The target was the carboxypeptidase regulatory-like domain-containing protein of Rubinisphaera brasiliensis: MRVSIAAVLTAFSLFLTGCGGGGDTPDLGKVYGKVTIDGNPAASVLVTYTPAAGGRQSIGETGPDGSYQLVYSSDNMGAIIGEHNVTISSIVELDPESADTMNPGSSVPKEYLDVTKTVTVDAGSNEIDLTYP

The starting design was a 76-residue minibinder: SEETIKSIISIGYNIKQAFKKNGNLSPEQKDKLRDAFPKMIQMRQNFKSKKEKKLIKEFFKYYKFIRKLYKKYFLQ

A model of the two together, with the target as the first chain:
Amino acid sequence: MRVSIAAVLTAFSLFLTGCGGGGDTPDLGKVYGKVTIDGNPAASVLVTYTPAAGGRQSIGETGPDGSYQLVYSSDNMGAIIGEHNVTISSIVELDPESADTMNPGSSVPKEYLDVTKTVTVDAGSNEIDLTYP
Amino acid sequence: SEETIKSIISIGYNIKQAFKKNGNLSPEQKDKLRDAFPKMIQMRQNFKSKKEKKLIKEFFKYYKFIRKLYKKYFLQ
């Protein structure tokens, strides 16, 4: 085990300075659940998990039954382990040639667009249901 | 905010050109797509002025394309 101490220190220094949000995947927990708005499953809702300590957001889109799963990156499902601020938004299909781009439809009432929920993501699998109100 | 709208449009344009050229996206380009989609959703919610009507219309052209690819790569 005679690894040069200088080589170890140099490699350590390079890794510490290279943080920029590419390549490395932090520890993730898988997240799924359902979104309910005013007592009904909410379809076509974008769910955004923003890590409180910083890092890349995770997003999911609800299906017809209100269910969602989070995507972290093209290759990884889930969200960074830790506390998250959760918001929701409407996903609408628009044709820019025929739709009113100033007032597109919304499946999420305006009062819930300003609501932020706080949740914790643990290692493994997390079932987190989001209810509005 | 006009500068922010133009920045998102530029990202949408670059993704569209890459997809048209290759018929697919690389993992890095898929990550840029995934990151762009929620930003476009958030920006859409905040359109309140009619002053930038042409820019907003161009934005929604690229939103439609980005939405199509998001469904392709990130929904079943």
């Amino acid at each position: 085990m005679r690894v040069s101490i200088a080589a170890v220190l140099t490699a350590f220094s390079l890794f510490l300075t290279g943080c920029g949000g590419g390549g490395d995947t932090p520890d993730l927990g898988k997240v799924y659940g359902k979104v309910t708005i005013d007592g009904n499953p909410a379809a076509s809702v974008l769910v955004t998990y923003t890590p409180a300590a910083g890092g890349r957001q995770s997003i999911g889109e609800t299906g017809p039954d209100g269910s969602y799963q989070l995507v972290y990156s093209s290759d990884n499902m889930g969200a960074i382990i830790g506390e998250h601020n959760v918001t929701i938004s409407s996903i609408v299909e628009l044709d820019p040639e025929s739709a009113d781009t100033m007032n597109p439809g919304s499946s999420v009432p305006k009062e819930y667009l300003d609501v932020t929920k706080t949740v914790t993501v643990d290692a493994g699998s997390n079932e987190i249901d989001l209810t509005y109100p | 905010s006009e500068e922010t709208i133009k920045s998102i449009i530029s990202i949408g344009y670059n993704i569209k050109q890459a997809f048209k050229k290759n018929g697919n996206l690389s993992p890095e380009q898929k990550d840029k797509l995934r990151d762009a989609f929620p930003k476009m959703i958030q920006m859409r919610q905040n359109f309140k002025s009619k002053k930038e009507k042409k820019l907003i219309k161009e934005f929604f052209k690229y939103y439609k394309f980005i939405r199509k690819l998001y469904k392709k790569y990130f929904l079943q």

The site combined hydrophobic strand residues, target L46 and I59, with charged R56 and E61 and two loop segments, V71 to D75 and I91 to E97. The binder met it with helices 2 and 3.

Nobody measured binding here; every structure and effect came from a computational prediction. We compared each mutant with its parent, the best design up to that point.

## Mutant 1: K48I

If K48I was made, the binder was predicted to bind worse. Binder K48, in a loop, had only grazed target M102, and isoleucine found no lasting partner. So faint a contact hardly explained the loss, and we kept the parent.

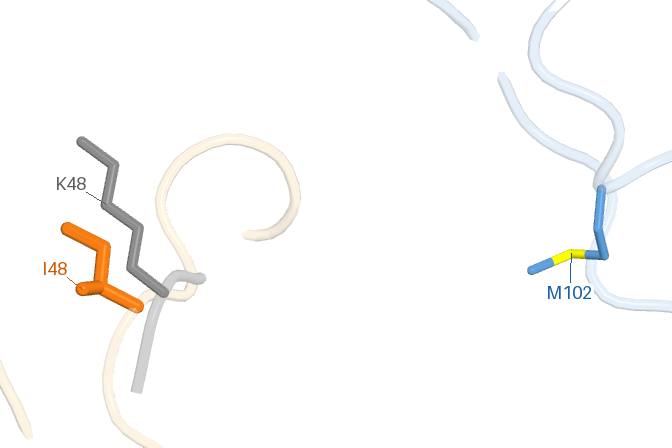
K48I near target M102, with the old side chain in gray, the new in orange and target residues in blue. Only one of the repeated predictions is pictured each time, with dashes for its possible hydrogen bonds; the description keeps to bonds found in a majority of the models.

## Mutant 2: K30Y+F74Y

Per the model, binding after K30Y+F74Y moved sharply downward. Binder K30 in helix 2 and F74 in helix 3 had both rested against target S74, with F74 also meeting target V71. The mutant could not be placed reliably, and neither tyrosine could be blamed alone. Both were dropped.

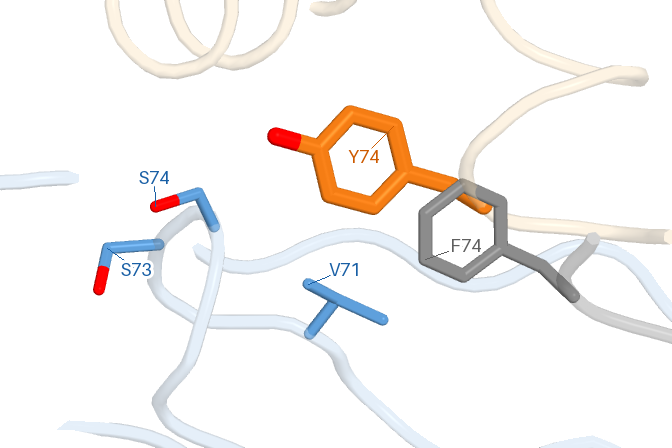
F74Y with target V71, S73 and S74.

## Mutant 3: P38F

According to the prediction, P38F bound far worse than the parent. Binder P38, in helix 2, had sat against target I59, and with phenylalanine no convincing complex emerged. The large ring probably lacked room, and proline stayed.

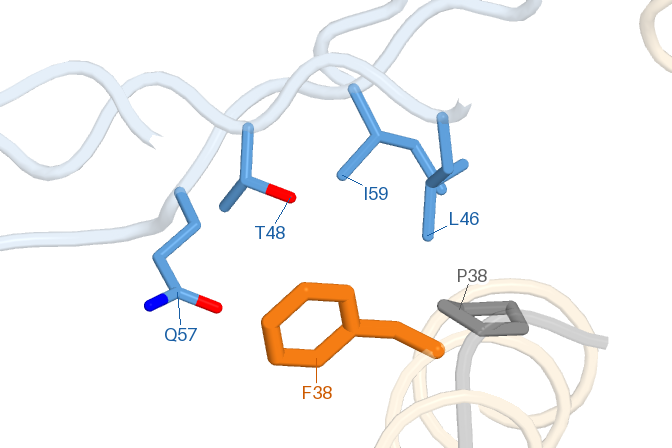
P38F with target L46, T48, Q57 and I59.

## Mutant 4: Y63K+K64H

What Y63K+K64H did to predicted binding was weaken it. In helix 3, binder Y63 had hydrogen-bonded to the backbone of target V92, while K64 leaned on target P96. Neither replacement held a contact. The binder shifted, bringing its Q42 to target L46 and T48, apparently without making up the difference. We discarded the pair.

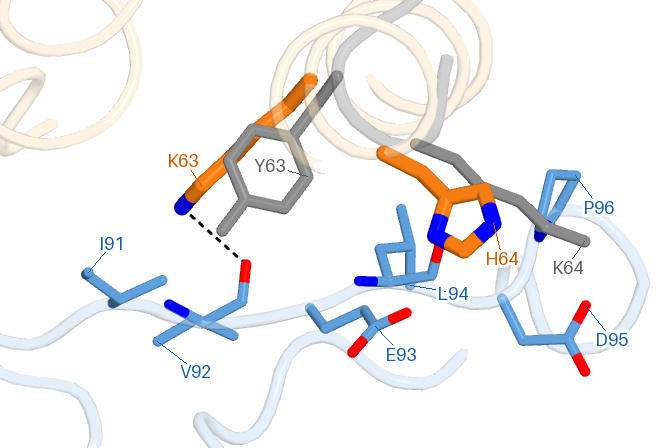
Y63K+K64H beside target residues I91 through P96.

## Mutant 5: R34W

Put simply, R34W made the modelled binder stick much less tightly. Binder R34, in helix 2, had hydrogen-bonded to the backbone of target Q57 and V71 while lying against I59 and V71. Tryptophan gave no trustworthy placement, perhaps because its rigid ring could not reproduce arginine's reach and multiple hydrogen-bond donors. Arginine stayed.

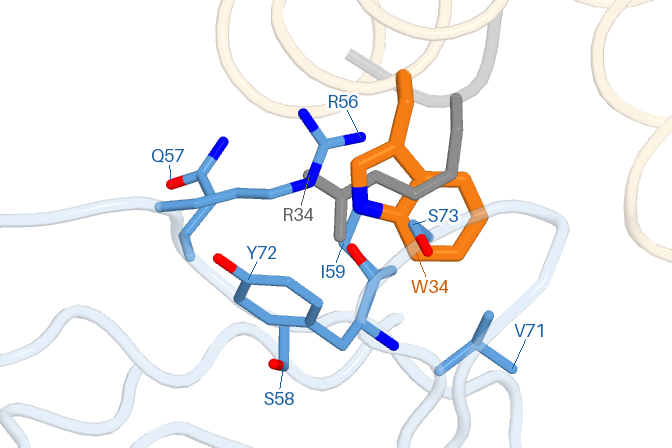
R34W with target R56 through I59 and V71 through S73.

## Mutant 6: I41K

For this binder, I41K greatly hindered predicted binding. Binder I41, in helix 2, had nestled against target L46 and I91, and the mutant had no dependable binding mode. Burying a charge among those hydrophobic side chains was probably too costly, and we kept isoleucine.

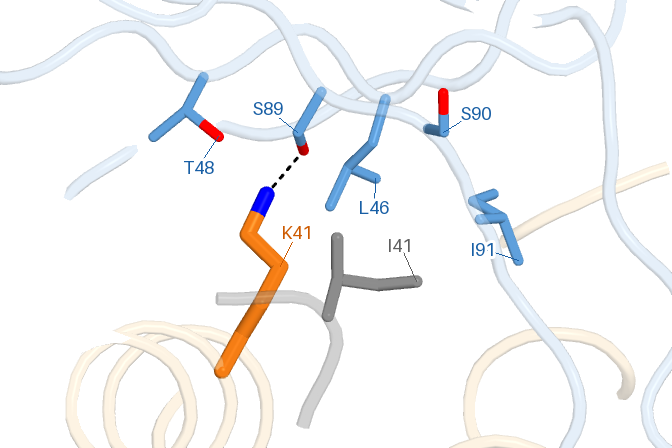
I41K with target L46, T48 and S89 through I91.

## Mutant 7: F37N

With F37N made, the binder was expected to bind far better. Binder F37, in helix 2, had lain against target L46 and I91; asparagine instead hydrogen-bonded to target E61. The binder shifted, so that its P38 reached target L46 and its Y70 met target E61, while its R67 left target I91. A smaller, polar side chain may have let the helices seat more comfortably. This mutant became the parent.

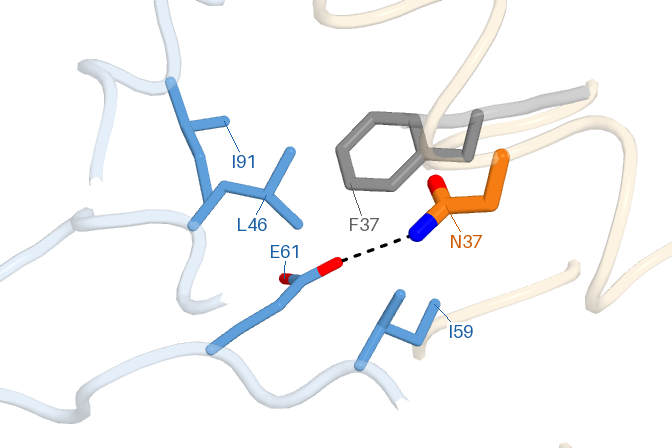
F37N with target L46, I59, E61 and I91.

## Mutant 8: Y63H

Per the model, binding after Y63H fell far below the parent's. Binder Y63 had both pressed against target V92 and hydrogen-bonded to its backbone, whereas histidine merely brushed it, probably being too short. Binder R67 also lost its packing against target E93, although binder Q42 gained target L46. Tyrosine stayed.

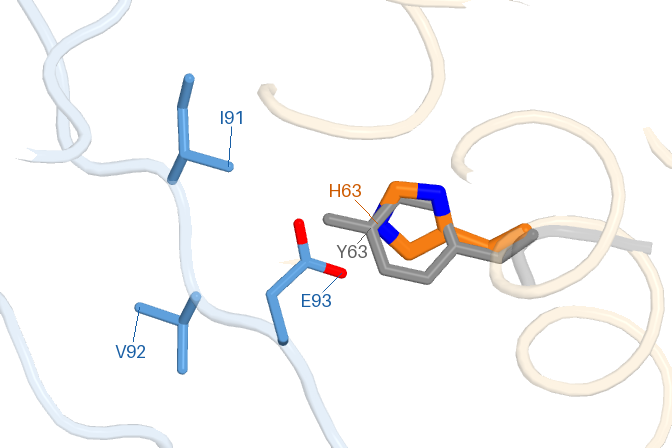
Y63H with target I91, V92 and E93.

## Mutant 9: K57H

According to the prediction, K57H bound about as well as the parent. Binder K57, in helix 3, had no regular partner, and histidine only skimmed target E97. Binder Q45 picked up target L113 without evident benefit, and the substitution was not carried forward.

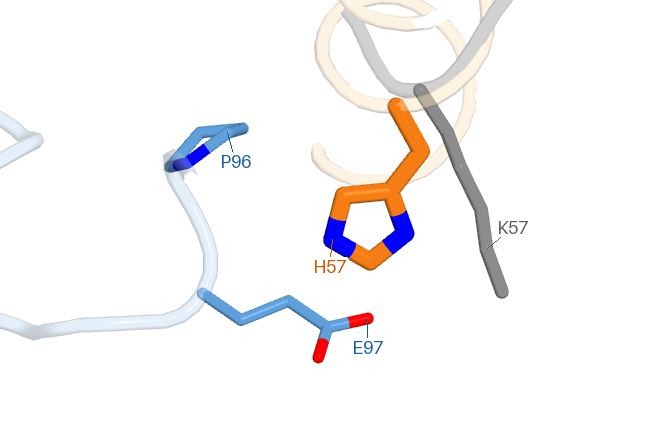
K57H with target P96 and E97.

## Mutant 10: I8L+Q42K

What I8L+Q42K did to computed binding was strengthen it. Binder position 8, in helix 1, made no sustained target contact either way. In helix 2, Q42 had grazed target L46 and T48, while lysine settled against L46, presumably using its long aliphatic stem. Binder Q45 gained packing with target S89, and binder R67 lost it with target E93. The contacts pointed toward Q42K, but I8L could have acted through the fold. Both entered the new parent.

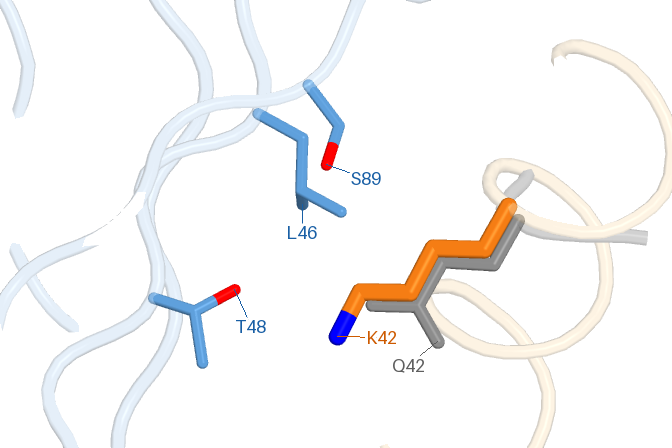
Q42K with target L46, T48 and S89.

## Mutant 11: K64I

Put simply, K64I loosened the predicted grip. Binder K64 had no stable contact in this parent, whereas isoleucine met target L94 and P96. Other binder residues reached target T101 and M102, but binder R44 lost its hold on target P96 and the L94 backbone. The added hydrophobic contact seemingly displaced better interactions, and we kept lysine.

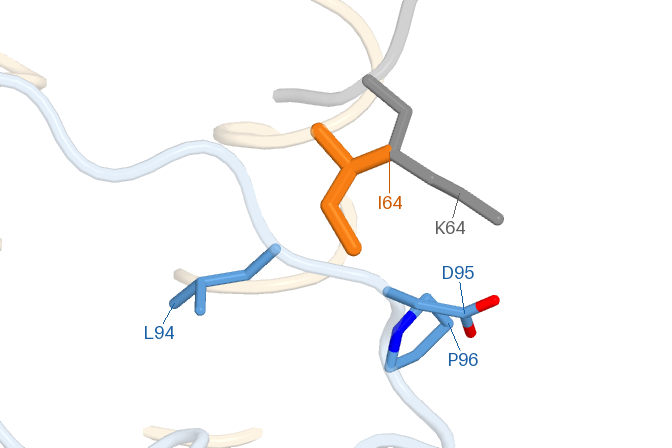
K64I with target L94, D95 and P96.

## Mutant 12: N37F+P38A

For this binder, N37F+P38A severely hindered modelled binding. Binder position 37 traded its hydrogen bond to target E61 for contact with target I91, and alanine at 38 kept target I59 but lost L46. Binder R34 and R44 each lost a bond to the target backbone as well. The result fitted the earlier preference for asparagine, though alanine's share remained unknown. Neither was kept.

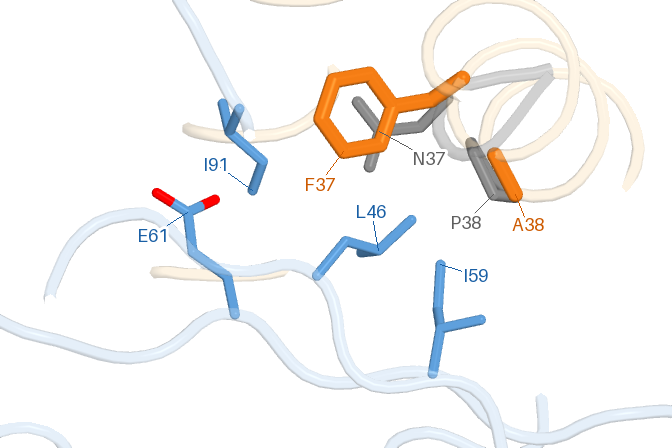
N37F+P38A with target L46, I59, E61 and I91.

## Mutant 13: E28K+Q45P

If E28K+Q45P was introduced, the binder was predicted to bind worse. Both sat in helix 2, where position 28 had no lasting target contact before or after. Binder Q45 had touched target S89, S90 and L113 and hydrogen-bonded to the S90 backbone. Proline held none of these, and neighbouring binder R44 let go of target V92, L94 and P96. The parent stood.

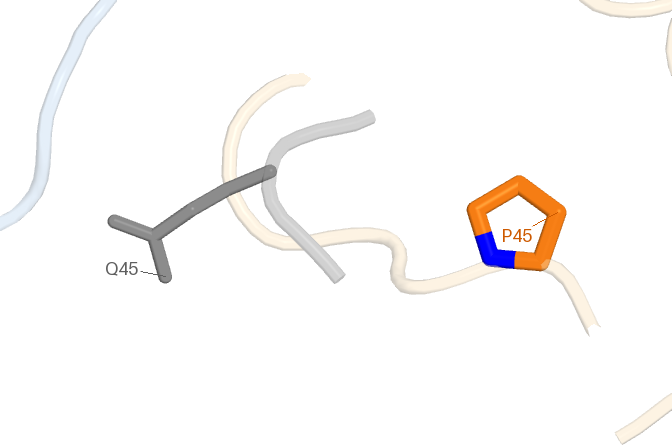
Q45P, with the old binder laid onto the new pose and no target residue near enough to draw.

## Mutant 14: K39G+R44V

Per the model, binding after K39G+R44V moved downward. In helix 2, valine at 44 retained target V92 but lost arginine's contact with target P96 and its bond to the L94 backbone. The binder shifted, and its D31 lost a salt bridge to target R56. Position 39 engaged the target in neither design, but glycine could have loosened the helix, so the cause stayed unresolved. We dropped both.

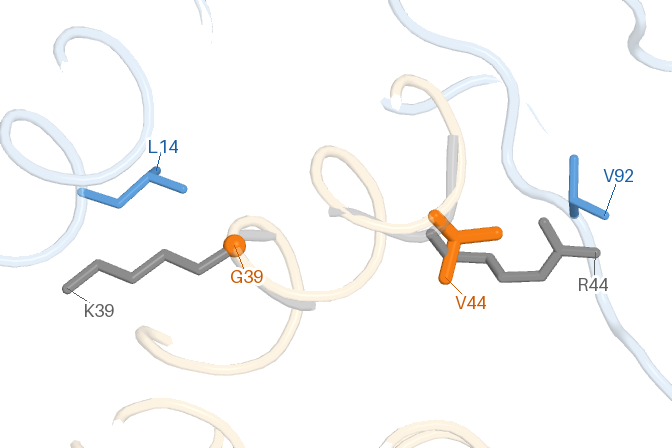
K39G+R44V with target L14 and V92, the old binder laid onto the new pose.

## Mutant 15: R34I

According to the prediction, R34I bound far worse than the parent. Despite lying near the like charge of target R56, binder R34 had bonded to the backbone of target Q57, V71 and Y72. Isoleucine, like tryptophan, yielded no credible complex, suggesting that hydrophobic bulk could not replace those bonds. Arginine remained.

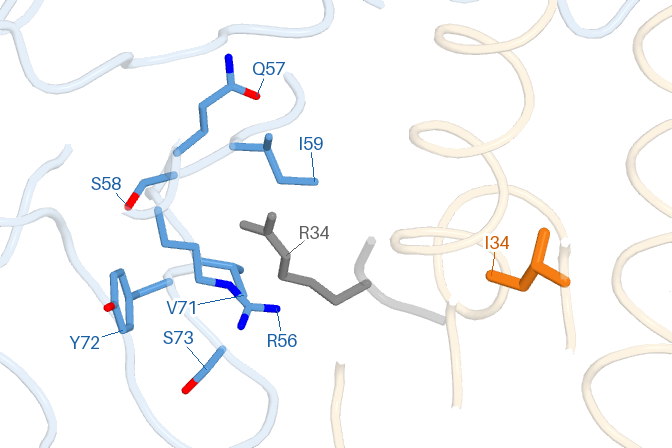
R34I laid onto the parent's pose, with target R56 through I59 and V71 through S73.

## Mutant 16: Q45D+L75F

What Q45D+L75F did to expected binding was weaken it. The shorter, charged aspartate scarcely reached target S90, giving up glutamine's backbone bond and its contacts with target S89 and L113. At the end of helix 3, phenylalanine lay against target E61 and T62, where leucine had only brushed E61. The binder also lost packing around target P96. Neither substitution was tested alone, and neither was kept.

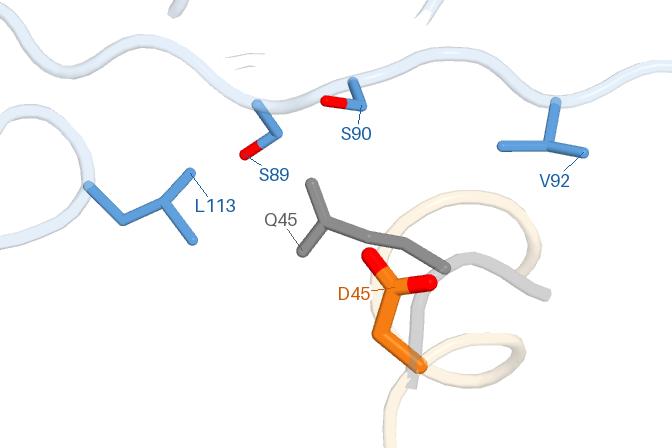
Q45D with target S89, S90, V92 and L113.

## Mutant 17: Q45P

Put simply, Q45P alone made the binder stick less tightly in the model. Again glutamine's contacts vanished, and binder R44 released target V92, L94 and P96. So proline was enough to do harm without E28K, plausibly by removing a hydrogen-bonding side chain and distorting the end of helix 2. Glutamine stayed.

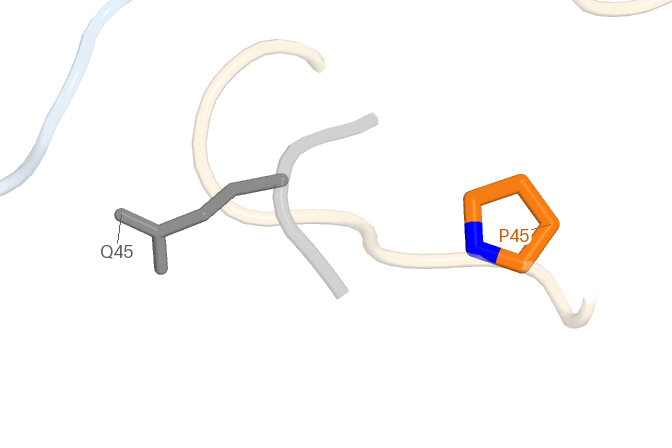
Q45P, with the old binder overlaid on the new pose and no target residue within drawing range.

## Mutant 18: K42A

For this binder, K42A hindered predicted binding. Alanine lost lysine's contact with target L46, and binder Q45 lost target S89 and its bond to the S90 backbone. A long side chain here appeared to steady this end of the helix, and we retained lysine.

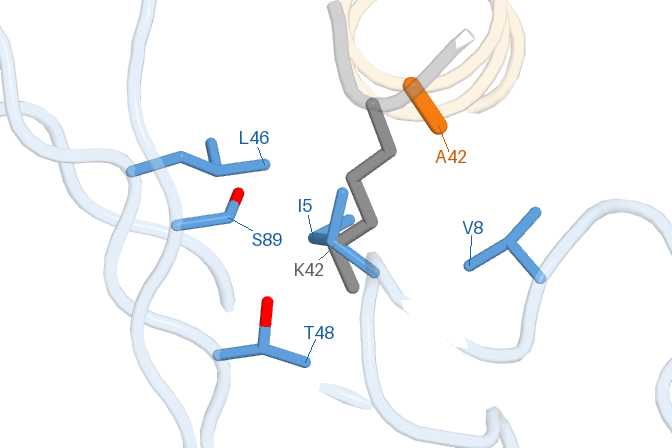
K42A with target I5, V8, L46, T48 and S89.

## Mutant 19: N37K

With N37K made, the binder was expected to bind far worse. Binder N37 had hydrogen-bonded to target E61, and you might have imagined lysine forming a salt bridge there, but no reliable arrangement emerged. Together with the phenylalanine results, this suggested that compact size mattered more than opposite charge. Asparagine stayed.

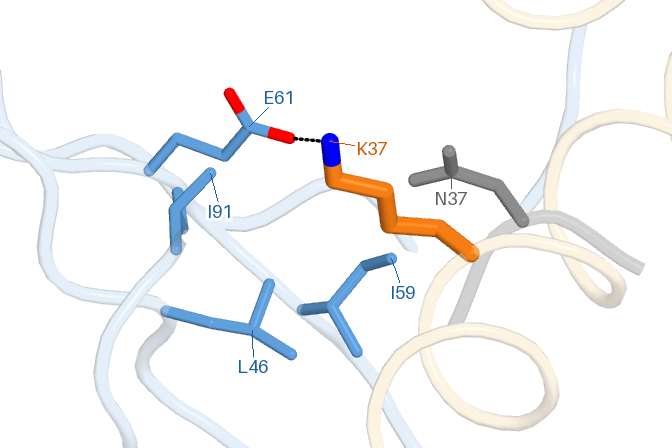
N37K with target L46, I59, E61 and I91.

## The resulting design

The best design overall carried I8L+F37N+Q42K and was predicted to bind far better than the start, with a confidently modelled interface: SEETIKSLISIGYNIKQAFKKNGNLSPEQKDKLRDANPKMIKMRQNFKSKKEKKLIKEFFKYYKFIRKLYKKYFLQ

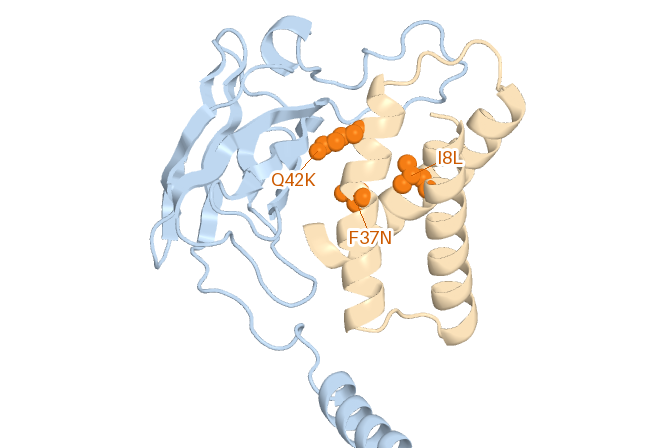
The final complex, with the target in pale blue, the binder in pale orange and side chains differing from the start as orange spheres.

So what did this target want? Along binder helix 2, the predictions favored arginine at 34 for bonding to the target backbone, a small polar asparagine at 37 for target E61, compact proline at 38, and hydrophobic isoleucine at 41 against target L46 and I91. Further along, they favored long side chains: lysine at 42 against target L46, glutamine at 45 for the target S90 backbone and, less certainly, arginine at 44. On helix 3, they favored tyrosine at 63, long enough to bond to the backbone of target V92. Binder F60, R67, Y70 and F74 also lined the interface, but were never varied singly.

The predictions argued against hydrophobic replacements at binder position 34, bulk at 37 or 38, positive charge at 41, proline at 45, and extra hydrophobic contact that came at the expense of existing hydrogen bonds to the target backbone.